# Antibody variants against ribosomal silencing factor RsfS

A helical tyrosine, offering both its ring and its backbone to a partner, sat at the heart of this site on ribosomal silencing factor RsfS from Chloroflexota. The binder was an antibody Fv. All structures and outcomes here were computed, and no affinity was measured.

Target: MWYHSFRPVSNRARRALLDSETLAQRAVDVLSDRKALDIALIDISKNATFTDYFVIATAQSPLQFNALAEYLESDLGPEGVDLRHKEGTPDSGWMLLDFGDIIVHIFSPEQRQYYRLEDLWGRTSPVVRFAD

Starting Fv: VH: QVQLVQSGAEVKKPGASVKVSCKASGYTFIYFYMHWVRQAPGQGLEWMGWIFLGLNSTNYAQKVQGRVTMTADTSTSTAYMDLRSLRSDDTAVYYCARLEPPLGMAVWGQGTTVTVSS VL: DIVMTQTPLSLSVTPGQPASISCKSSQSLVSSLGNTYLYWYLQKPGQPPQLLIYEASKRASGVPDRFSGSGSGTDFTLKISRVEAEDVGIYYCMQDLELTNTFGQGTKVEIK

Here is the predicted structure of the unmutated complex.
Amino acid sequence: MWYHSFRPVSNRARRALLDSETLAQRAVDVLSDRKALDIALIDISKNATFTDYFVIATAQSPLQFNALAEYLESDLGPEGVDLRHKEGTPDSGWMLLDFGDIIVHIFSPEQRQYYRLEDLWGRTSPVVRFAD
Amino acid sequence: QVQLVQSGAEVKKPGASVKVSCKASGYTFIYFYMHWVRQAPGQGLEWMGWIFLGLNSTNYAQKVQGRVTMTADTSTSTAYMDLRSLRSDDTAVYYCARLEPPLGMAVWGQGTTVTVSS
Amino acid sequence: DIVMTQTPLSLSVTPGQPASISCKSSQSLVSSLGNTYLYWYLQKPGQPPQLLIYEASKRASGVPDRFSGSGSGTDFTLKISRVEAEDVGIYYCMQDLELTNTFGQGTKVEIK
Repeated sequence: MWYHSFRPVSNRARRALLDSETLAQRAVDVLSDRKALDIALIDISKNATFTDYFVIATAQSPLQFNALAEYLESDLGPEGVDLRHKEGTPDSGWMLLDFGDIIVHIFSPEQRQYYRLEDLWGRTSPVVRFAD
Repeated sequence: QVQLVQSGAEVKKPGASVKVSCKASGYTFIYFYMHWVRQAPGQGLEWMGWIFLGLNSTNYAQKVQGRVTMTADTSTSTAYMDLRSLRSDDTAVYYCARLEPPLGMAVWGQGTTVTVSS
Repeated sequence: DIVMTQTPLSLSVTPGQPASISCKSSQSLVSSLGNTYLYWYLQKPGQPPQLLIYEASKRASGVPDRFSGSGSGTDFTLKISRVEAEDVGIYYCMQDLELTNTFGQGTKVEIK
């Protein structure tokens, strides 16, 4: 075992037990279904302790930013995965959604190019890209 | 509400090192670039480098390459800039500044005066 | 490295009159996606720099509309339509095209 230190079991214990890879793929599926562009998945679990995956996608308008964020929350919530923290705004061209085991970054095209998040993490972490 | 609070003034001799701290409050620390910028007395602003918080990935200006180390402690939301082999021309006010897309360096610390004198 | 050149280096202005500061970069600050990575800062005496303009022409939150930025490519201008006493300080342009920042020399603005 496995086990991690003893912790209370919630009424939705299944949410605390979801595999982070499964959660990351679920987020990719939600983003793809809603036509986010240039979806990338970065496995940072061997290089960081604060999360296991980054999921990075491009939104082309402030309205799409809001829609993607809301759809992720509504789709993952019934799976027992709660949004822990949200940073940024659609108008800023960057939003971060912290679901614990994964973090989703939504960028405008311009801010994605500027911020270079996947270039930095991709130096030492596996990156999977999803075609649109 | 986002605030960057830096450590206090330092007086150092040539050849010593200085480590300036920059504590962030009011936001999640690990998702941002933190820049360090210095200003010698009566002079303009000089970029020293950045650290991407959370990865401790860094990029340093050529002028300080080899003498500077930038680090971060995510448990205390504190970034550090360590400058070694100090010279009199390192006397300056040192600022941390958080990059905030699309604004660039929008949030600045109050500055830390480092004086290097024999 | 990208060199940023400001003119004038010093400017003395009668209150209520306009002021204009030029900034030239040694290469284009426009990214392949069309964003311009040119910023203007004001450093008031004894204070850290504060952001005025981002992306060459966009005012930061809380910045009065008497401040305007313009320009493209390598030539940029900051204009103050009516200089007020609180506008005294040193103005810097800065480029951030590839996260490797350089600042202009600064322009000191004073009231006559």

Antibody residues are marked HC (heavy chain) or LC (light chain) and numbered sequentially along each chain; unmarked residues belong to the target. At the start, all three HC loops converged on that tyrosine, Tyr115, while the LC covered neighbouring Gln113 and Tyr114. Each mutant was made from, and compared with, the best design so far, called the reference.

## 1. HC L53P

HC Leu53, in CDR-H2, had no stable contact with the target. Predicted binding was stronger with proline, and this mutant became the reference. Proline made no lasting contact either, but LC Glu55 gained a hydrogen bond to Gln111, while some packing on His85 and Leu120 was lost. Proline may have stiffened the loop; the contacts alone did not explain the gain.

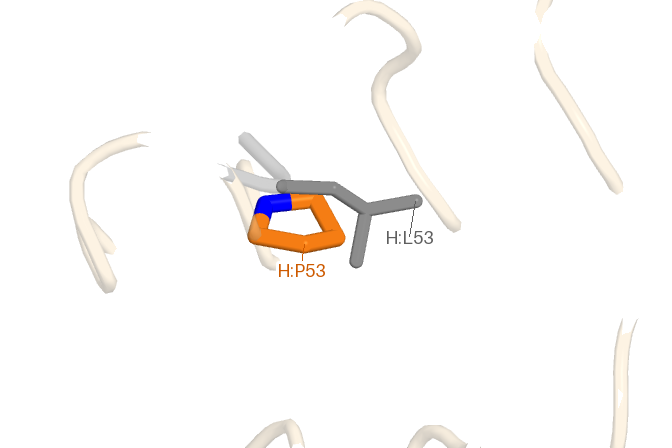
HC L53P, with the old side chain gray and the new one orange; target residues, blue in other close-ups, are too distant to be drawn. In every panel, a dashed line is a polar contact in that particular model; the text counts only contacts that most of the models share.

## 2. HC P102I

HC Pro102, in CDR-H3, rested against Ser92. Isoleucine made predicted binding much weaker, and the antibody could not be placed reliably. The proline ring probably helped hold the loop in shape.

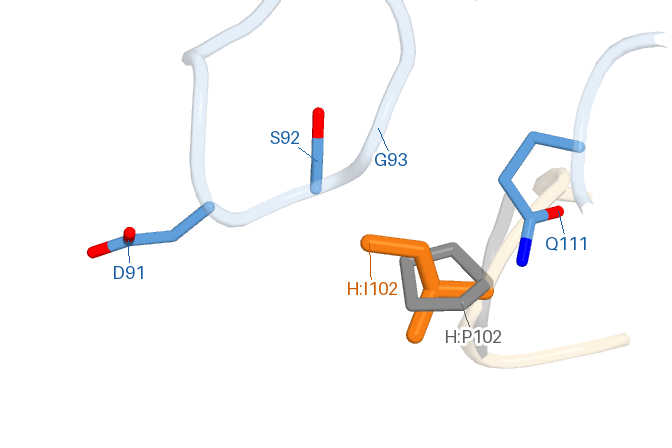
HC P102I, overlaid on the reference pose, with Asp91, Ser92 and Gln111.

## 3. HC Y27R

HC Tyr27, in CDR-H1, only grazed Glu87. With arginine, predicted binding was far weaker, and no dependable pose emerged. A positive charge near a glutamate might look attractive, but the aromatic ring may have been needed to support CDR-H1.

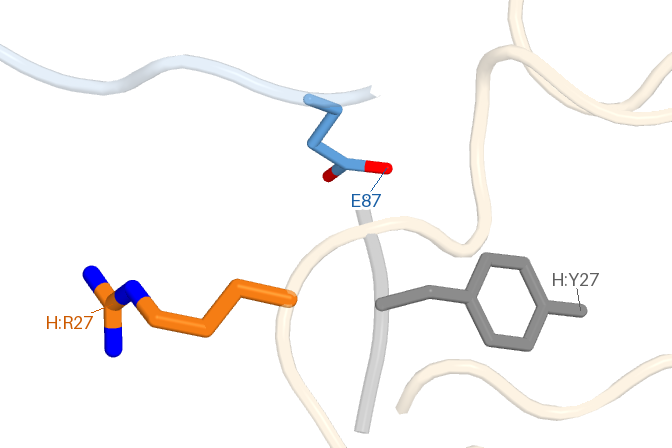
HC Y27R, overlaid on the reference pose, with Glu87.

## 4. HC F32Y

HC Phe32, also in CDR-H1, lay against the strand residues Glu87 and Trp94. Adding a hydroxyl gave stronger predicted binding, and the replacement was carried forward. Tyrosine kept both contacts and hydrogen-bonded to Glu87. That bond plausibly outweighed the loss of two others, from LC Ser31 to Gln113 and from LC Glu55 to Gln111.

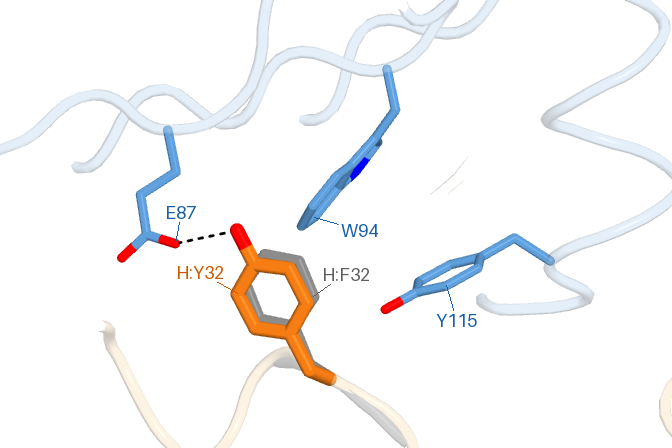
HC F32Y with Glu87, Trp94 and Tyr115.

## 5. HC Y31A

HC Tyr31, in CDR-H1, pressed its ring against Phe50, Trp94, Leu96 and Ile103, while its backbone hydrogen-bonded to Tyr115. Predicted binding was much stronger with alanine, making this the new reference.

Alanine kept the backbone bond and touched Phe54, and the pose shifted. HC Thr28 traded its hydrogen bonds to His85 and Glu87 for one to Asp98, and settled against Asp98 and Ile103. For all its contacts, the large ring had probably kept the loop from a better fit on the strands.

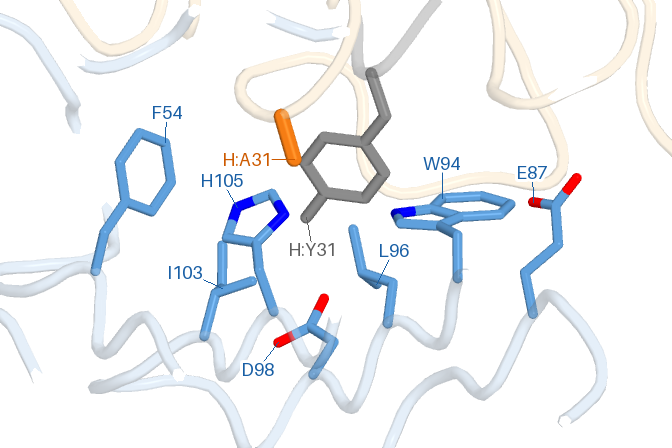
HC Y31A with Phe54, Trp94, Leu96, Asp98 and Ile103.

## 6. HC A31S

The methyl group of HC Ala31 now touched Phe54. Serine left predicted binding much weaker. The backbone bond to Tyr115 survived, but the Phe54 contact disappeared, HC Tyr32 lost Leu96, and HC Thr28 bonded to Glu87 again. Small size was apparently not enough, perhaps because a hydroxyl is costly to bury against a hydrophobic patch.

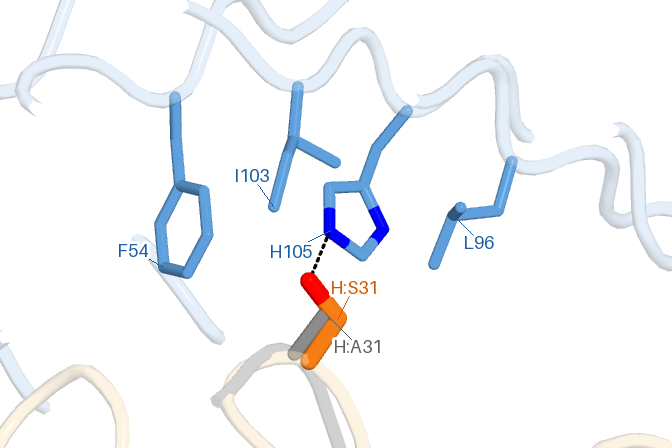
HC A31S with Phe54, Leu96, Ile103 and His105.

## 7. HC L55R

HC Leu55, in CDR-H2, nestled among Phe54, Leu120 and Trp121. The arginine mutant had far weaker predicted binding and could not be positioned with confidence. This nonpolar cluster probably offered little to compensate for burying a charge.

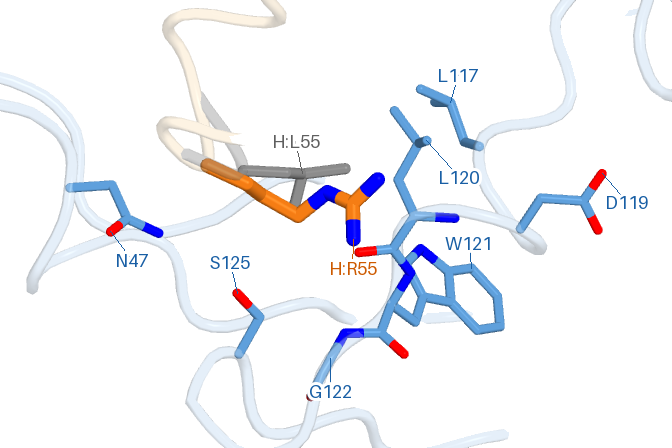
HC L55R, overlaid on the reference pose, with Leu117, Leu120 and Trp121.

## 8. HC L55Y

The same leucine, against Phe54, Leu120 and Trp121, was next changed to tyrosine. Predicted binding was much weaker. The ring retained those partners and also reached Ile42 and Ile44, although HC Ser57 lost touch with Leu120. The added contacts did not account for the result; tyrosine may have been too bulky or too polar for the space.

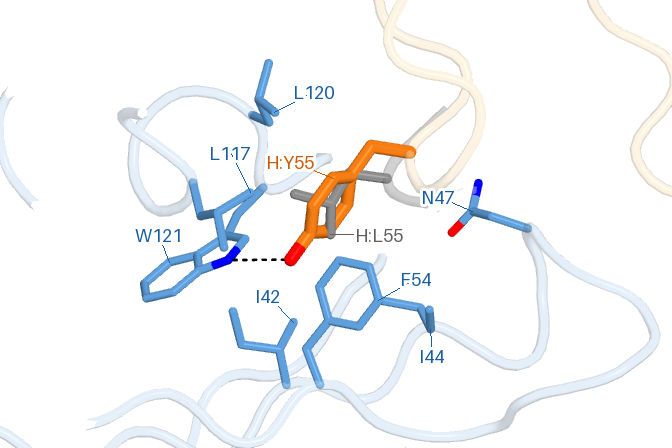
HC L55Y with Ile42, Ile44, Phe54, Leu120 and Trp121.

## 9. HC A31F

HC Ala31, which touched Phe54 and bonded through its backbone to Tyr115, was replaced by phenylalanine. The result was weaker predicted binding. The ring kept those interactions and added Phe50, Trp94, Leu96, Ile103 and His105, but the pose shifted and HC Thr28 lost its hold on Asp98 and Ile103. As with tyrosine, bulk here seemed to gain local contacts at a neighbour's expense.

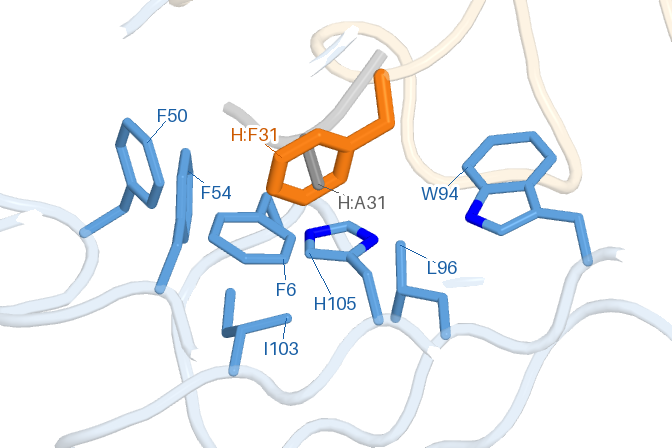
HC A31F with Phe50, Phe54, Trp94, Leu96, Ile103 and His105.

## 10. LC L99V

LC Leu99, in CDR-L3, leaned on Tyr114 and Arg116. Predicted binding was essentially unchanged with valine, and the reference stood. The shorter side chain merely brushed Arg116, suggesting that the leucine's packing had contributed little.

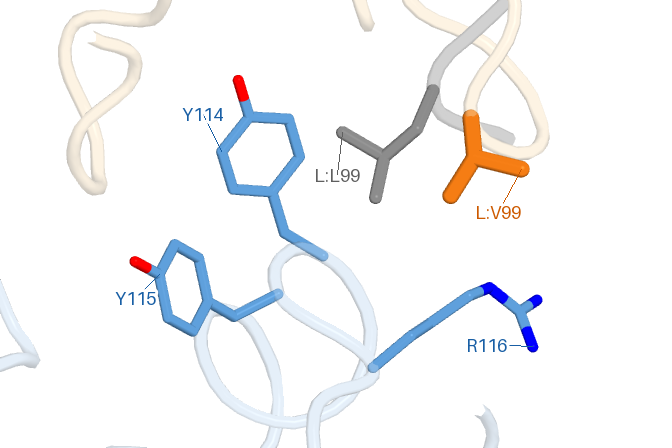
LC L99V with Tyr114, Tyr115 and Arg116.

## 11. HC P102R

Arginine took the place of HC Pro102, which still sat against Ser92. Predicted binding became far weaker, with no trustworthy pose. Since hydrophobic and charged replacements fared alike, proline's backbone constraint was the likelier requirement.

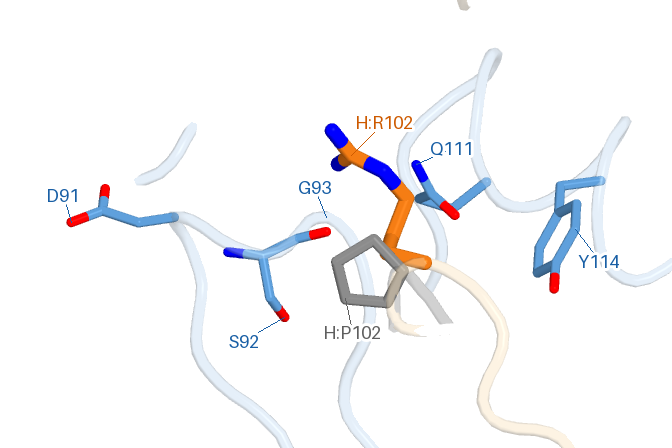
HC P102R, overlaid on the reference pose, with Asp91, Ser92, Gln111 and Tyr114.

## 12. HC P101N

The adjacent HC Pro101 was tucked among Trp94, Gln111, Tyr114 and Tyr115. Asparagine gave much weaker predicted binding and left the pose uncertain. A flexible, polar residue was presumably a poor substitute for a rigid, nonpolar ring in these aromatic surroundings.

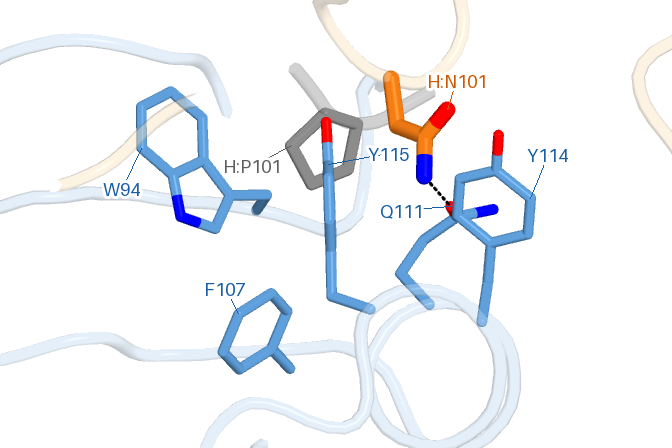
HC P101N with Trp94, Phe107, Gln111, Tyr114 and Tyr115.

## 13. LC E98D

LC Glu98, in CDR-L3, lay alongside Arg116. Shortening it to aspartate made no appreciable difference to predicted binding, and glutamate was retained. Aspartate kept the charge but scarcely reached Arg116, so close packing there appeared dispensable.

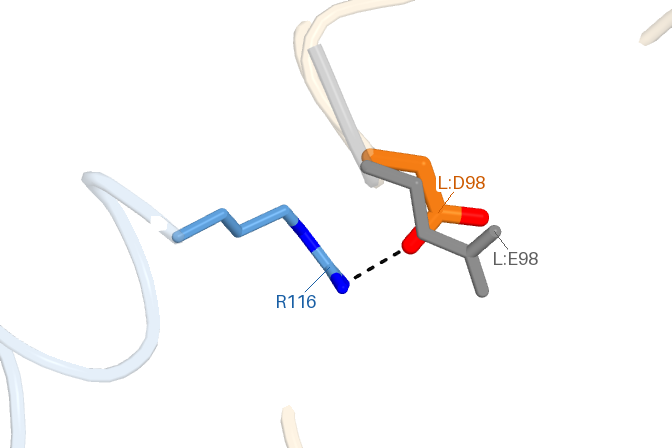
LC E98D with Arg116.

## 14. HC Y27L

In the current reference, HC Tyr27 rested on His85. Predicted binding was far weaker with leucine. The new side chain touched Glu87 instead, and over in CDR-H3, HC Pro101 lost Gln111 and Tyr114. Taken with the arginine mutant, this suggested that the tyrosine helped position the HC loops.

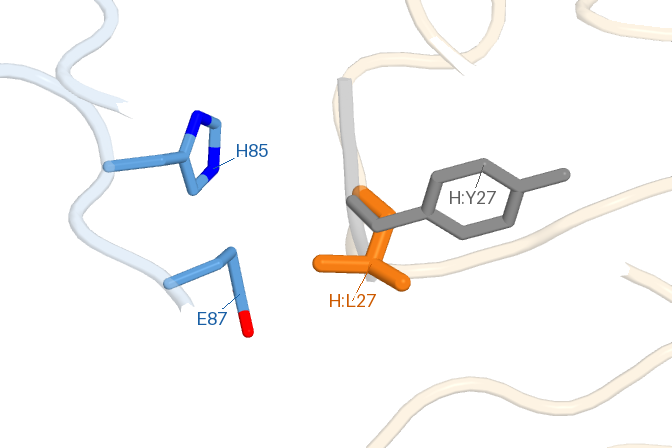
HC Y27L with His85 and Glu87.

## 15. HC G54L

HC Gly54, in CDR-H2, made a backbone hydrogen bond to Asn47. Introducing leucine led to much weaker predicted binding, and no convincing pose was found. The turn may have needed backbone angles that favor glycine, or simply lacked room for a side chain.

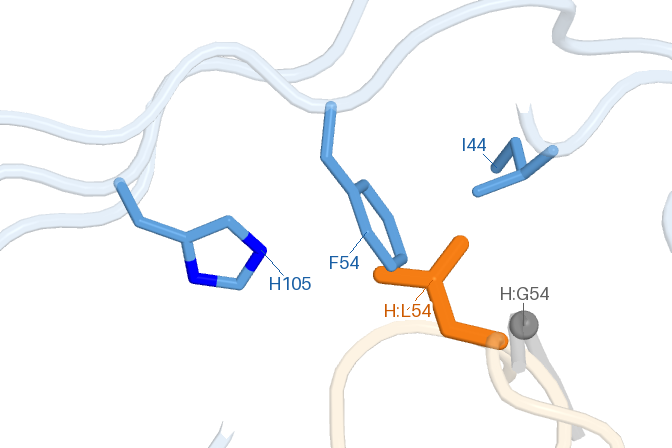
HC G54L, overlaid on the reference pose, with Ile44, Phe54 and His105.

## 16. HC Y33L

HC Tyr33, in CDR-H1, hydrogen-bonded to the backbone of Tyr115 and packed against Tyr115 and Leu120. The leucine mutant showed far weaker predicted binding. Leucine hardly reached Tyr115, and the backbone bond from HC Ala31 was lost too. Both the ring's reach and its hydroxyl probably helped fasten the loop to the helix.

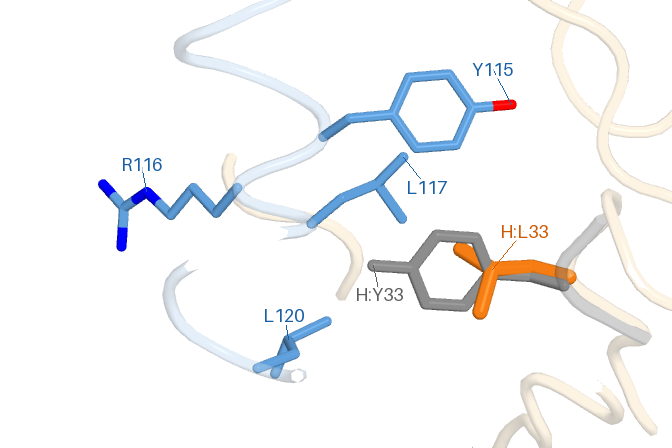
HC Y33L with Tyr115, Arg116, Leu117 and Leu120.

## 17. HC R98F

HC Arg98, at the base of CDR-H3, formed a salt bridge with Glu87. With phenylalanine, predicted binding was much weaker. The ring found no stable partner on the target, and HC Thr28 lost Asp98 and Ile103. Removing the positive charge may also have exposed repulsion between Glu87 and nearby HC Glu100.

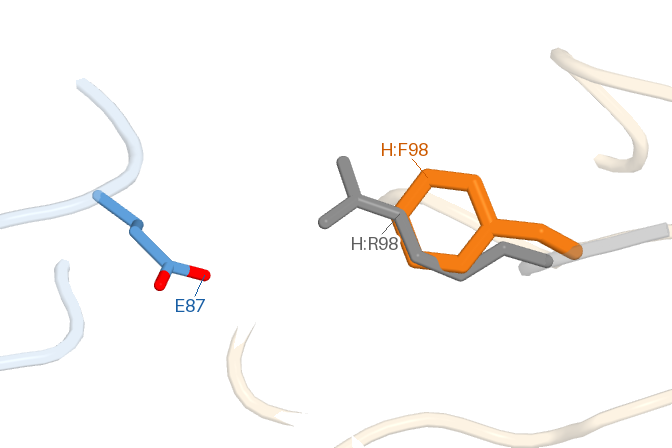
HC R98F with Glu87.

## The overall design and the target's preferences

The best design carried HC Y31A/F32Y/L53P. Its predicted binding was much stronger than that of the starting Fv, and its interface was modelled with confidence.

Final Fv: VH: QVQLVQSGAEVKKPGASVKVSCKASGYTFIAYYMHWVRQAPGQGLEWMGWIFPGLNSTNYAQKVQGRVTMTADTSTSTAYMDLRSLRSDDTAVYYCARLEPPLGMAVWGQGTTVTVSS VL: DIVMTQTPLSLSVTPGQPASISCKSSQSLVSSLGNTYLYWYLQKPGQPPQLLIYEASKRASGVPDRFSGSGSGTDFTLKISRVEAEDVGIYYCMQDLELTNTFGQGTKVEIK

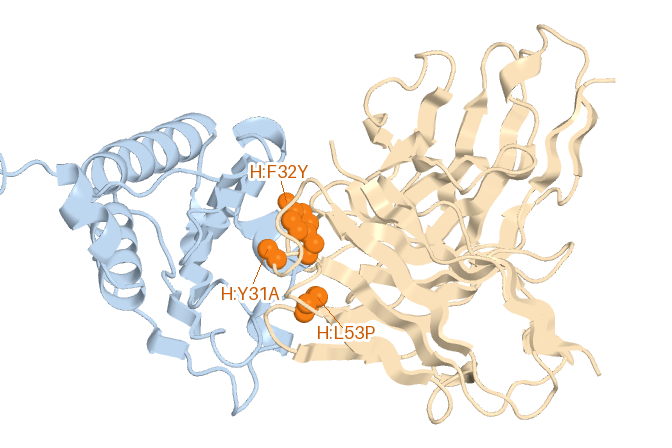
The whole final complex, with the target pale blue, the antibody pale orange and the side chains of HC Y31A/F32Y/L53P as orange spheres.

The predictions favored a binder that enclosed Tyr115, with hydrogen bonds from HC Tyr33 and the HC Ala31 backbone, and with HC Pro101 fitted among the surrounding aromatic rings. Beside Phe54, they preferred a small, nonpolar side chain at HC 31 and a medium aliphatic one at HC 55. Glu87 was best met by the hydroxyl of HC Tyr32 and the charge of HC Arg98. Tyrosine at HC 27, glycine at HC 54 and prolines at HC 53 and HC 102 were also favored, probably for loop shape. Near Arg116, LC 98 and LC 99 each tolerated a shorter, similar side chain.

The predictions argued against a hydroxyl or an aromatic ring at HC 31, against arginine or tyrosine at HC 55, and against replacing the CDR-H3 prolines. At both HC 31 and HC 55, they favored the side chain that appeared to fit the space over a larger one that touched more of the target.